# Minibinder design against the ribosome-associated translation inhibitor RaiA

The site on RaiA from Xianfuyuplasma coldseepsis posed a mixed chemical problem: a binder had to cover aliphatic and aromatic side chains on strands and helices while accommodating the charged and polar groups beside them. All structures and binding outcomes described here were computed, not measured.

Target sequence: MMRVQVRGKNGFQVTRAIEQYAVDKLEKIERYFREELDAYVVCKVYNDHHKVEVTIPTKYYTMRAEVGNPDMYGAIDLTIDKLESQIRKHKAKITRSLQKRDGVKDIFHEDLDIEALERELVHQPVRTKLIELDELSDEEAITALEMLGHDFFVYKNDLTKQVHVVYLRNDGKYGIIQTQ

Starting 65-residue minibinder: SPEAYAALFLTAVISAIKNGKIRDEDDMESLLRAVRKYMKEHDLEGDPDLRRLLDEFFREIVRRQ

Folding the sequences together gives this model.
Amino acid sequence: MMRVQVRGKNGFQVTRAIEQYAVDKLEKIERYFREELDAYVVCKVYNDHHKVEVTIPTKYYTMRAEVGNPDMYGAIDLTIDKLESQIRKHKAKITRSLQKRDGVKDIFHEDLDIEALERELVHQPVRTKLIELDELSDEEAITALEMLGHDFFVYKNDLTKQVHVVYLRNDGKYGIIQTQ
Amino acid sequence: SPEAYAALFLTAVISAIKNGKIRDEDDMESLLRAVRKYMKEHDLEGDPDLRRLLDEFFREIVRRQ
């Protein structure tokens, strides 16, 4: 599910038709993600053309594209197609990497008391939860790790509901530490 | 919170090393570099709890040599 904000700039008045069109086109982006996303669409008018900028922040990265077109609907189409192309390129790279490397090699189970760890680390009241992690499958966590260019990722596994740590081994495969 | 995130990572990795589950020295060094990079990016290098965990991590790496 995606929440869409559409704004106008340079005097462009966003109609309900334009807003609904952008919402409908963004549905094809929504299917690539399991999390709820916010999308920010800025419609800009210039003398003889229109530009649309779409920004979609996620927890791991921000997707952004801007494309111009003589027609505002065309600008929306092209910008969202550009975003989808970016997503597909990243996903294909990750899928190829996983297939080539044979995926996960080691899965370890560690008995850790997360509640005790939280008490040790928090010396003052914290308004946000100390351990608030995304719920992901192991494959989704590996995807996030690859897209962010990080060497490790800490998440809550969507099946076990336990904290997992995935990391990149020096042989190019992944290790997973499952905690309690 | 980036502090808790790093602490969770360090605690899990230290436990796996202590229990002989992560044995490759190159993997241990890579994990140490990874968390130090994360801490630098989040201005956590001065955090006393994380520094103690880093010291423990480093000691476990040396002990395995």

Each mutant was made from the reference, the best design up to that point, and compared with it. All mutations were in the binder.

1. Tyr5Ser/Ala16Ile changed helix 1. Tyr5 had packed against target Leu133, Phe152 and Val154 and hydrogen-bonded to the Val154 backbone, while Ala16 lay against target Glu110. The mutant was far less likely to bind, by the model, and had no reliable pose. Serine probably left the hydrophobic patch uncovered, although isoleucine may also have crowded Glu110.

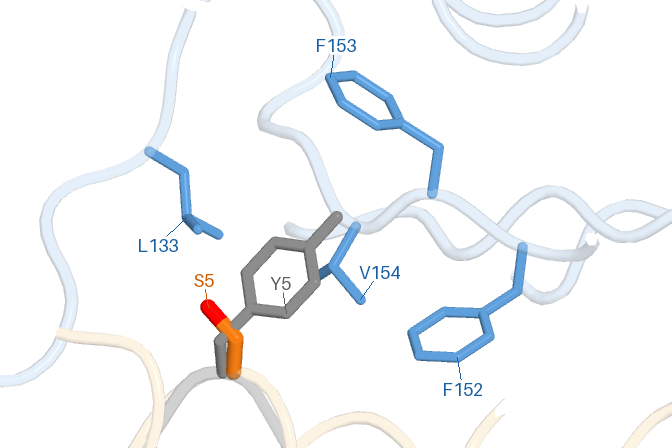
Tyr5Ser overlaid on the reference pose near target Leu133, Phe152 and Val154, with the old side chain gray, the new one orange and target residues blue. In every panel, a dashed line is a polar contact in that particular model; some don't hold up in repeat predictions, and the text doesn't count them.

2. Ser1Val/Asn19Pro replaced a terminal serine that grazed target Leu130 and a helix 1 asparagine hydrogen-bonded to target Glu110. The calculation strongly disfavored the pair and could not place the binder with confidence. Proline cannot donate that bond and distorts helices, making it the likelier cause.

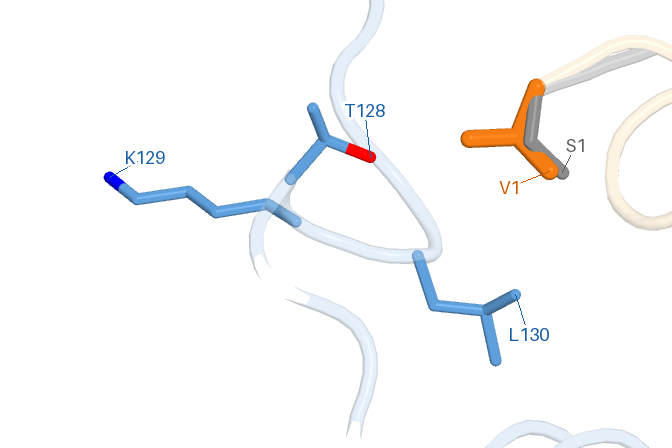
Ser1Val overlaid on the reference pose near target Lys129 and Leu130.

3. Tyr5Leu/Ala16Leu/Asp27Trp revisited positions 5 and 16 and altered helix 2, where Asp27 had touched target Arg169 and bonded to the backbone of target Asn170. Predicted affinity decreased sharply, with no dependable pose. Lost hydrogen bonds or added bulk could each have been responsible.

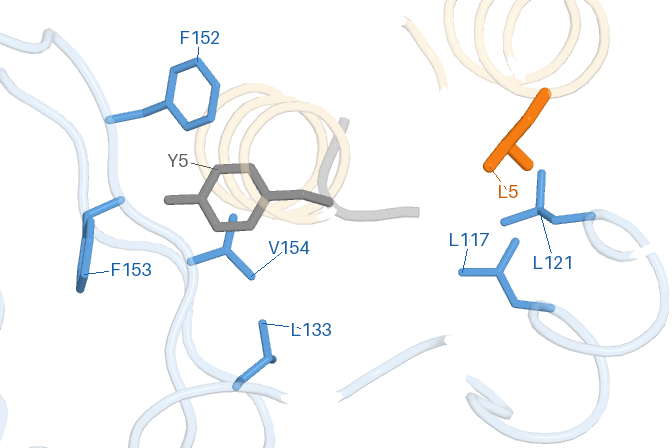
Tyr5Leu overlaid on the reference pose near target Leu133, Phe152 and Val154.

4. Phe9Trp/Val35Met enlarged two side chains. Phe9, in helix 1, had rested on target Phe152 and Val165, and Val35, in helix 2, had only brushed Phe152. The mutant came out far behind in the prediction, its placement uncertain. The space around Phe152 may have been too tight for one or both.

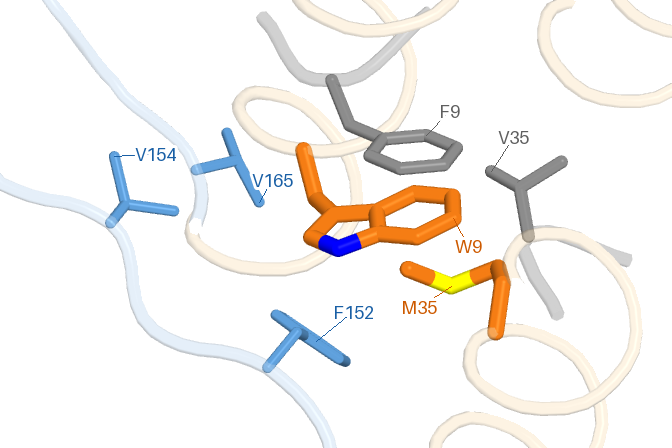
Phe9Trp/Val35Met with target Phe152, Val154 and Val165.

5. Phe9Arg/Ile22Trp/Ser30Arg replaced the same phenylalanine, a loop isoleucine lying against target Phe108 and Tyr167, and a helix 2 serine bonded to target Asn170. It underperformed badly in silico and gave no trustworthy pose. Burying a charge at position 9 would be costly, though the other mutations could have contributed.

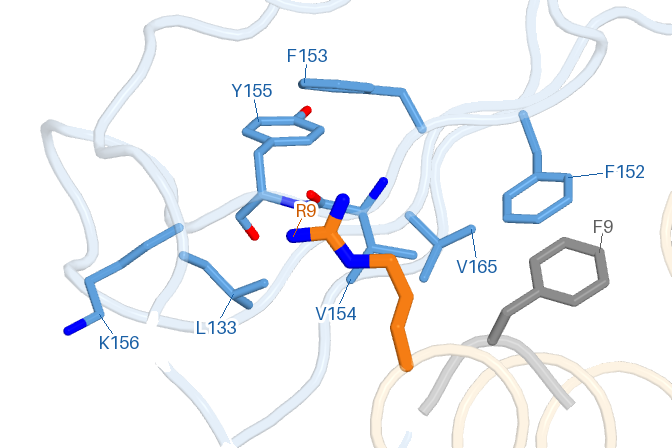
Phe9Arg overlaid on the reference pose near target Phe152, Val154 and Val165.

6. Asp26Glu/Asp49Glu lengthened two acids. Asp26, in helix 2, had touched target Asn170 and bonded to it through its own backbone, and Asp49, in helix 3, had bonded to target His123. Predicted affinity was essentially unchanged, and the reference was retained. Glu26 still bonded to Asn170, although binder Ser30 no longer did, and Glu49 traded His123 for a position near the like-charged target Glu120. Those lost bonds apparently mattered little.

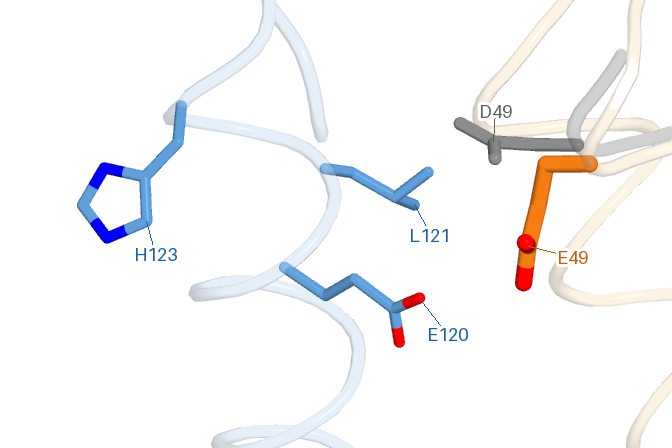
Asp49Glu with target Glu120, Leu121 and His123.

7. Tyr5Met/Lys21Arg changed the tyrosine and a loop lysine. Lys21 had packed against target Phe108 and Glu110, forming a salt bridge with Glu110 and a hydrogen bond to the target His109 backbone. The calculation heavily disfavored the mutant. In a shifted pose, Met5 kept Phe152 and Val154 but lost Leu133 and the backbone bond, while Arg21 bonded to the target Gln178 backbone instead. Losing polar anchors at both positions plausibly let the binder slide.

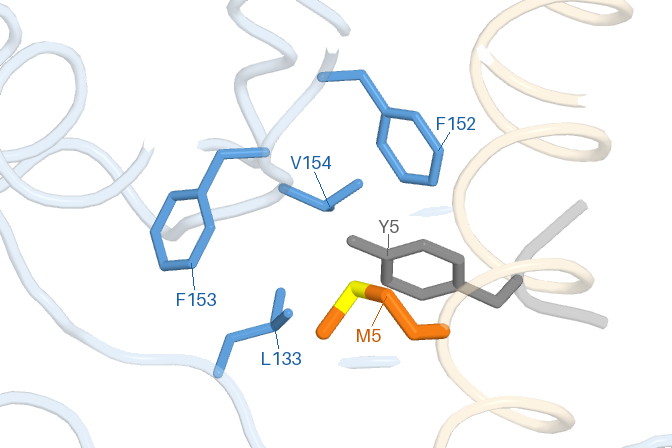
Tyr5Met with target Leu133, Phe152 and Val154.

8. Val35Gly/His42Tyr altered two helix 2 residues, the first barely reaching target Phe152 and the second lacking any steady contact. This mutant came out ahead in the prediction and became the reference. Tyr42 packed on target His150, and Gly35 remained marginal. Binder Asp27 moved from target Arg169 and Asn170 to Tyr167, and binder Ser30 bonded to the Asn170 backbone. The new ring contact offered a plausible explanation, but glycine may also have let the helix settle.

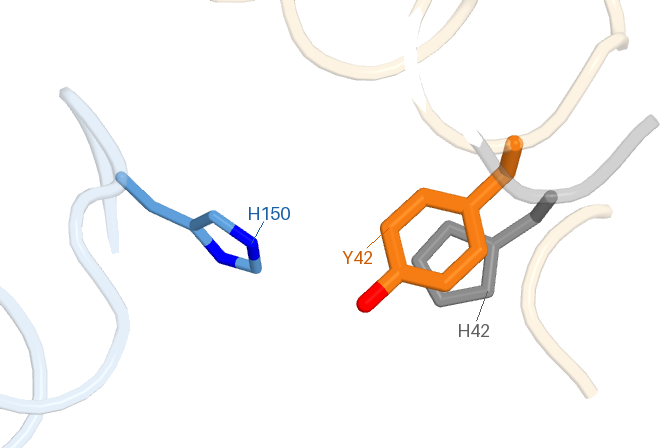
His42Tyr with target His150.

9. Phe9Ala/Asp49Glu removed a ring then packed on target Phe152, Val154 and Val165, and extended an acid that by now had no steady partner. Predicted affinity fell steeply. Ala9 reached only Phe152, Glu49 found no partner, and the pose shifted, taking binder Leu8 and Thr11 off target Leu117. Since Asp49Glu had been tolerated in mutant 6, the missing ring was the likelier cause.

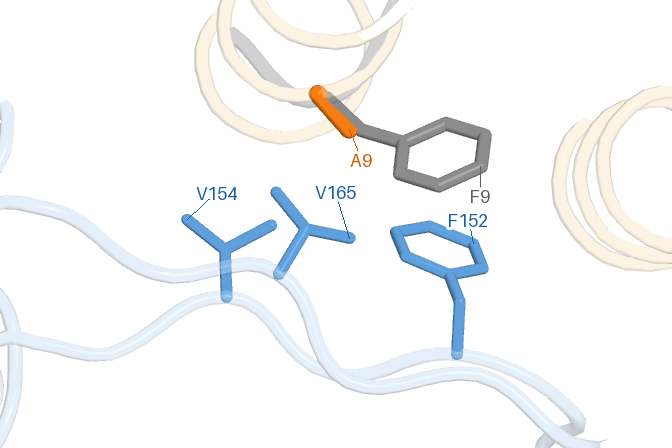
Phe9Ala with target Phe152, Val154 and Val165, the reference binder overlaid on the new pose.

10. Tyr5Phe/Ala7Leu/Tyr42Gln removed the Tyr5 hydroxyl, enlarged a helix 1 alanine that skimmed target Leu121, and replaced the ring on target His150. The model judged it much less likely to bind. Phe5 packed on target Phe152, Phe153 and Val154 without the backbone bond, and Leu7 only grazed target Arg127. Gln42 made no steady contact, and binder Glu41 lost its bond to His150. Either tyrosine could have accounted for the decline.

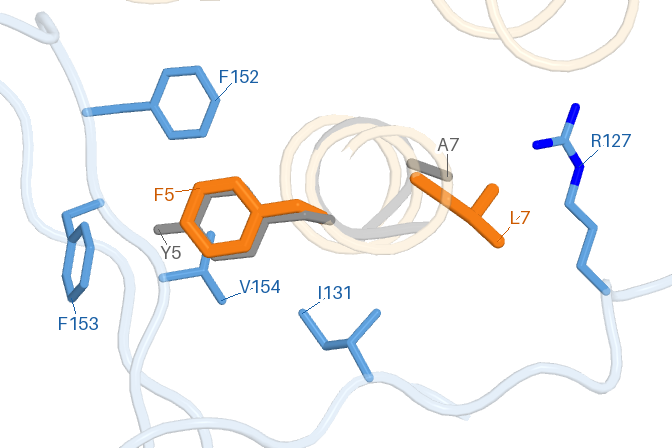
Tyr5Phe/Ala7Leu with target Arg127, Phe152 and Val154, the reference binder overlaid on the new pose.

11. Asp26Leu/Glu41Met/Asp43Arg replaced three acids. Asp26 had by then only skimmed target Asn170, Glu41 in helix 2 had bonded to target His150, and Asp43, in a loop, had no steady contact. The mutant outperformed the reference in silico and replaced it. Leu26 lay along target Arg169, Asn170 and Asp171, Met41 packed on His150, and Arg43 stayed free. Binder Arg33 gained a salt bridge to target Asp151 and a bond to the target Leu168 backbone. Broader packing and less negative charge near the target's aspartates may both have helped.

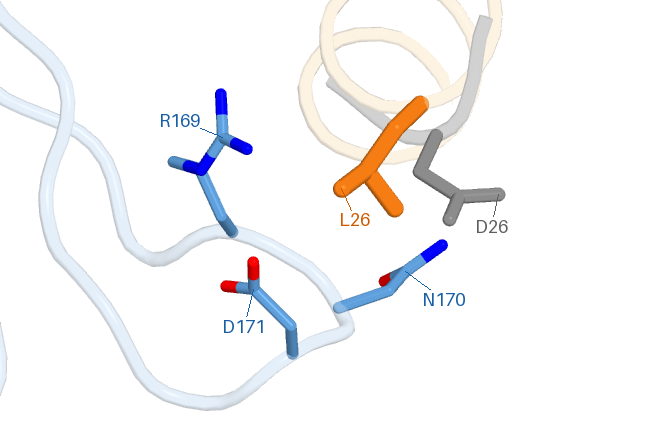
Asp26Leu with target Arg169, Asn170 and Asp171.

12. Glu3Arg/Leu8Gln changed helix 1, where Glu3 had brushed target Arg127 and Leu8 had nestled among target Leu117, Ile131, Leu133 and Val154. The calculation disfavored it by a wide margin. The pose moved, Gln8 retained only Leu133, and Arg3 had no steady partner. A polar amide probably suited this hydrophobic cluster poorly.

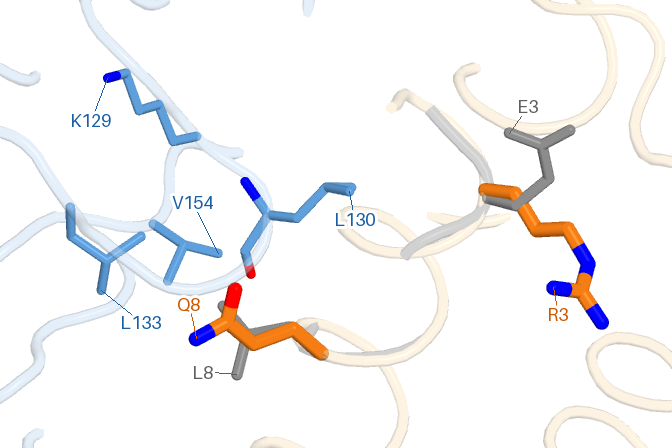
Glu3Arg/Leu8Gln with target Leu130, Leu133 and Val154, the reference binder overlaid on the new pose.

13. Ala12Ile/Ser15Lys also changed helix 1. Ala12 had scarcely reached target Leu112 and Val165, and Ser15 had bonded to target Glu110. Predicted affinity increased, and both mutations were carried forward. Ile12 packed against both hydrophobic residues, apparently filling a gap, while Lys15 bonded to the target Asp111 backbone, bringing positive charge to an acidic stretch. Their contributions were not separated.

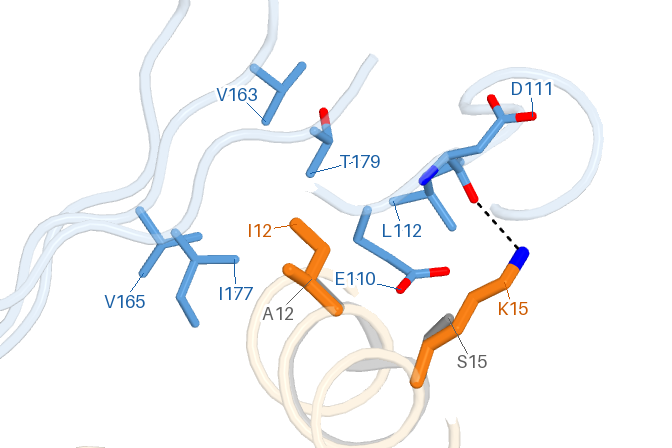
Ala12Ile/Ser15Lys with target Glu110, Asp111, Leu112 and Val165.

14. Phe9Met/Ser30Thr replaced the ring on target Phe152, Val154 and Val165, along with a serine that touched target Arg169 and bonded to the Asn170 backbone. The mutant finished well behind in the prediction. Met9 kept all three partners, so its contacts did not explain the drop. Thr30 lost the bond, and binder Leu26, Leu31 and Arg33 each lost a contact, suggesting that its extra methyl disturbed helix 2's fit.

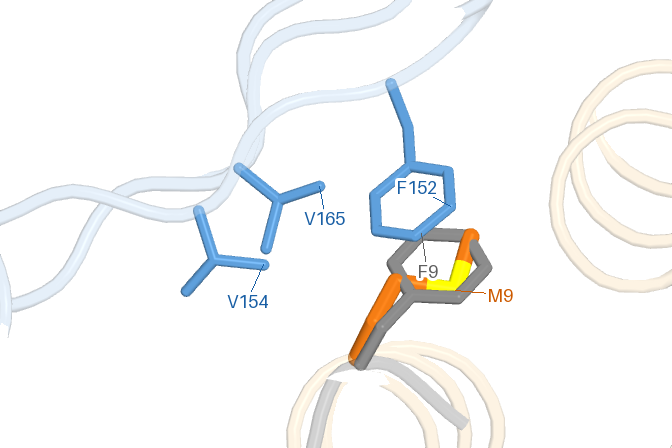
Phe9Met with target Phe152, Val154 and Val165.

15. Tyr42Phe/Asp49Phe altered a tyrosine that now both packed on and bonded to target His150, and an aspartate just touching target Leu121. By the model, binding became far less likely, and no convincing pose emerged. The lost hydroxyl may have mattered, as may the bulky hydrophobic group at position 49.

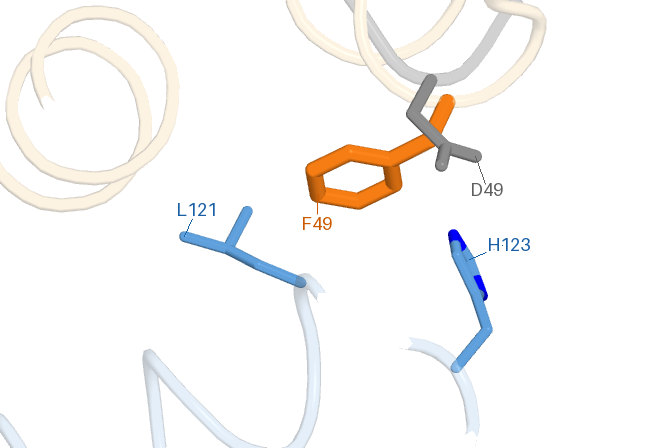
Asp49Phe overlaid on the reference pose near target Leu121 and His123.

16. Lys15Ala/Leu26Glu/Asp49Glu replaced the lysine bonded to the target Asp111 backbone, the leucine along target Arg169 to Asp171, and the aspartate near target Leu121. It underperformed in silico. Ala15 packed on target Leu112, and Glu49 grazed target Val122. Glu26 bonded to the Asp171 backbone but sat near that residue's negative charge. Repulsion, reduced packing and the lost lysine bond probably outweighed the new contacts.

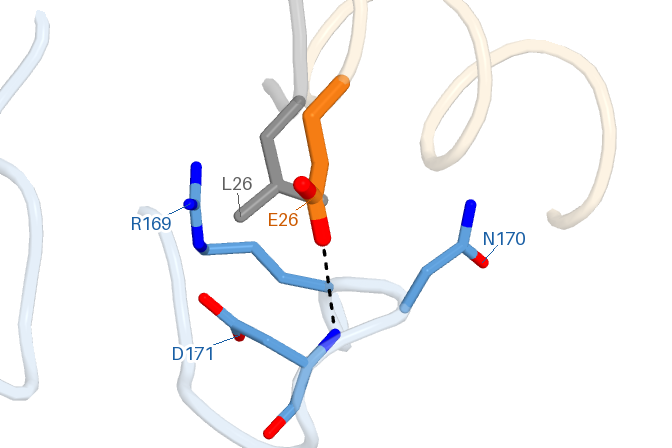
Leu26Glu with target Arg169, Asn170 and Asp171.

Mutant 13 was the best overall, carrying Ala12Ile/Ser15Lys/Asp26Leu/Val35Gly/Glu41Met/His42Tyr/Asp43Arg. It came out far ahead of the starting design in the prediction, with a confidently modelled interface.

Final sequence: SPEAYAALFLTIVIKAIKNGKIRDELDMESLLRAGRKYMKMYRLEGDPDLRRLLDEFFREIVRRQ

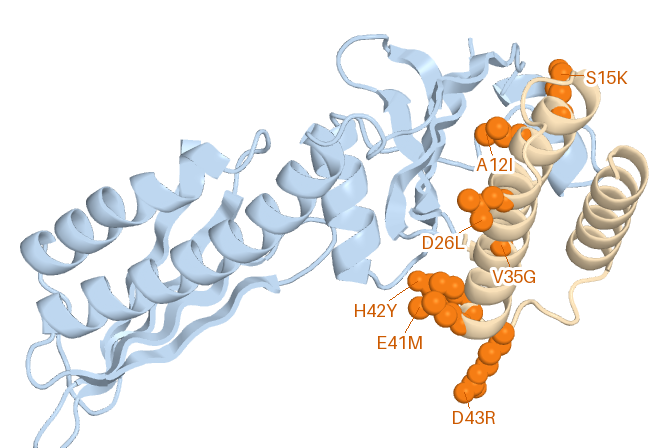
The final complex, with the target pale blue, the binder pale orange and side chains that differ from the start as orange spheres.

The predictions favored a hydrophobic face on binder helix 1, with Tyr5, Leu8, Phe9 and Ile12 covering target Leu112, Leu117, Ile131, Leu133, Phe152, Val154 and Val165, and Tyr5 also bonding to the Val154 backbone. Beside it, they favored hydrogen-bond donors, binder Lys15 and Asn19, facing target Asp111 and Glu110. In helix 2, the preferred design placed Leu26 and a small Ser30 against target Arg169 and Asn170, Asp27 against target Tyr167 and Arg169, basic Arg33 and Lys37 beside target Asp151, and Met41 and Tyr42 on target His150.

The calculations disfavored every mutant that replaced binder Tyr5, Leu8, Phe9 or Tyr42, as well as those with proline at 19 or larger residues at 16 or 30. They also leaned against returning an acid to position 26. Because mutations always came in groups, these preferences remained inferences about individual positions.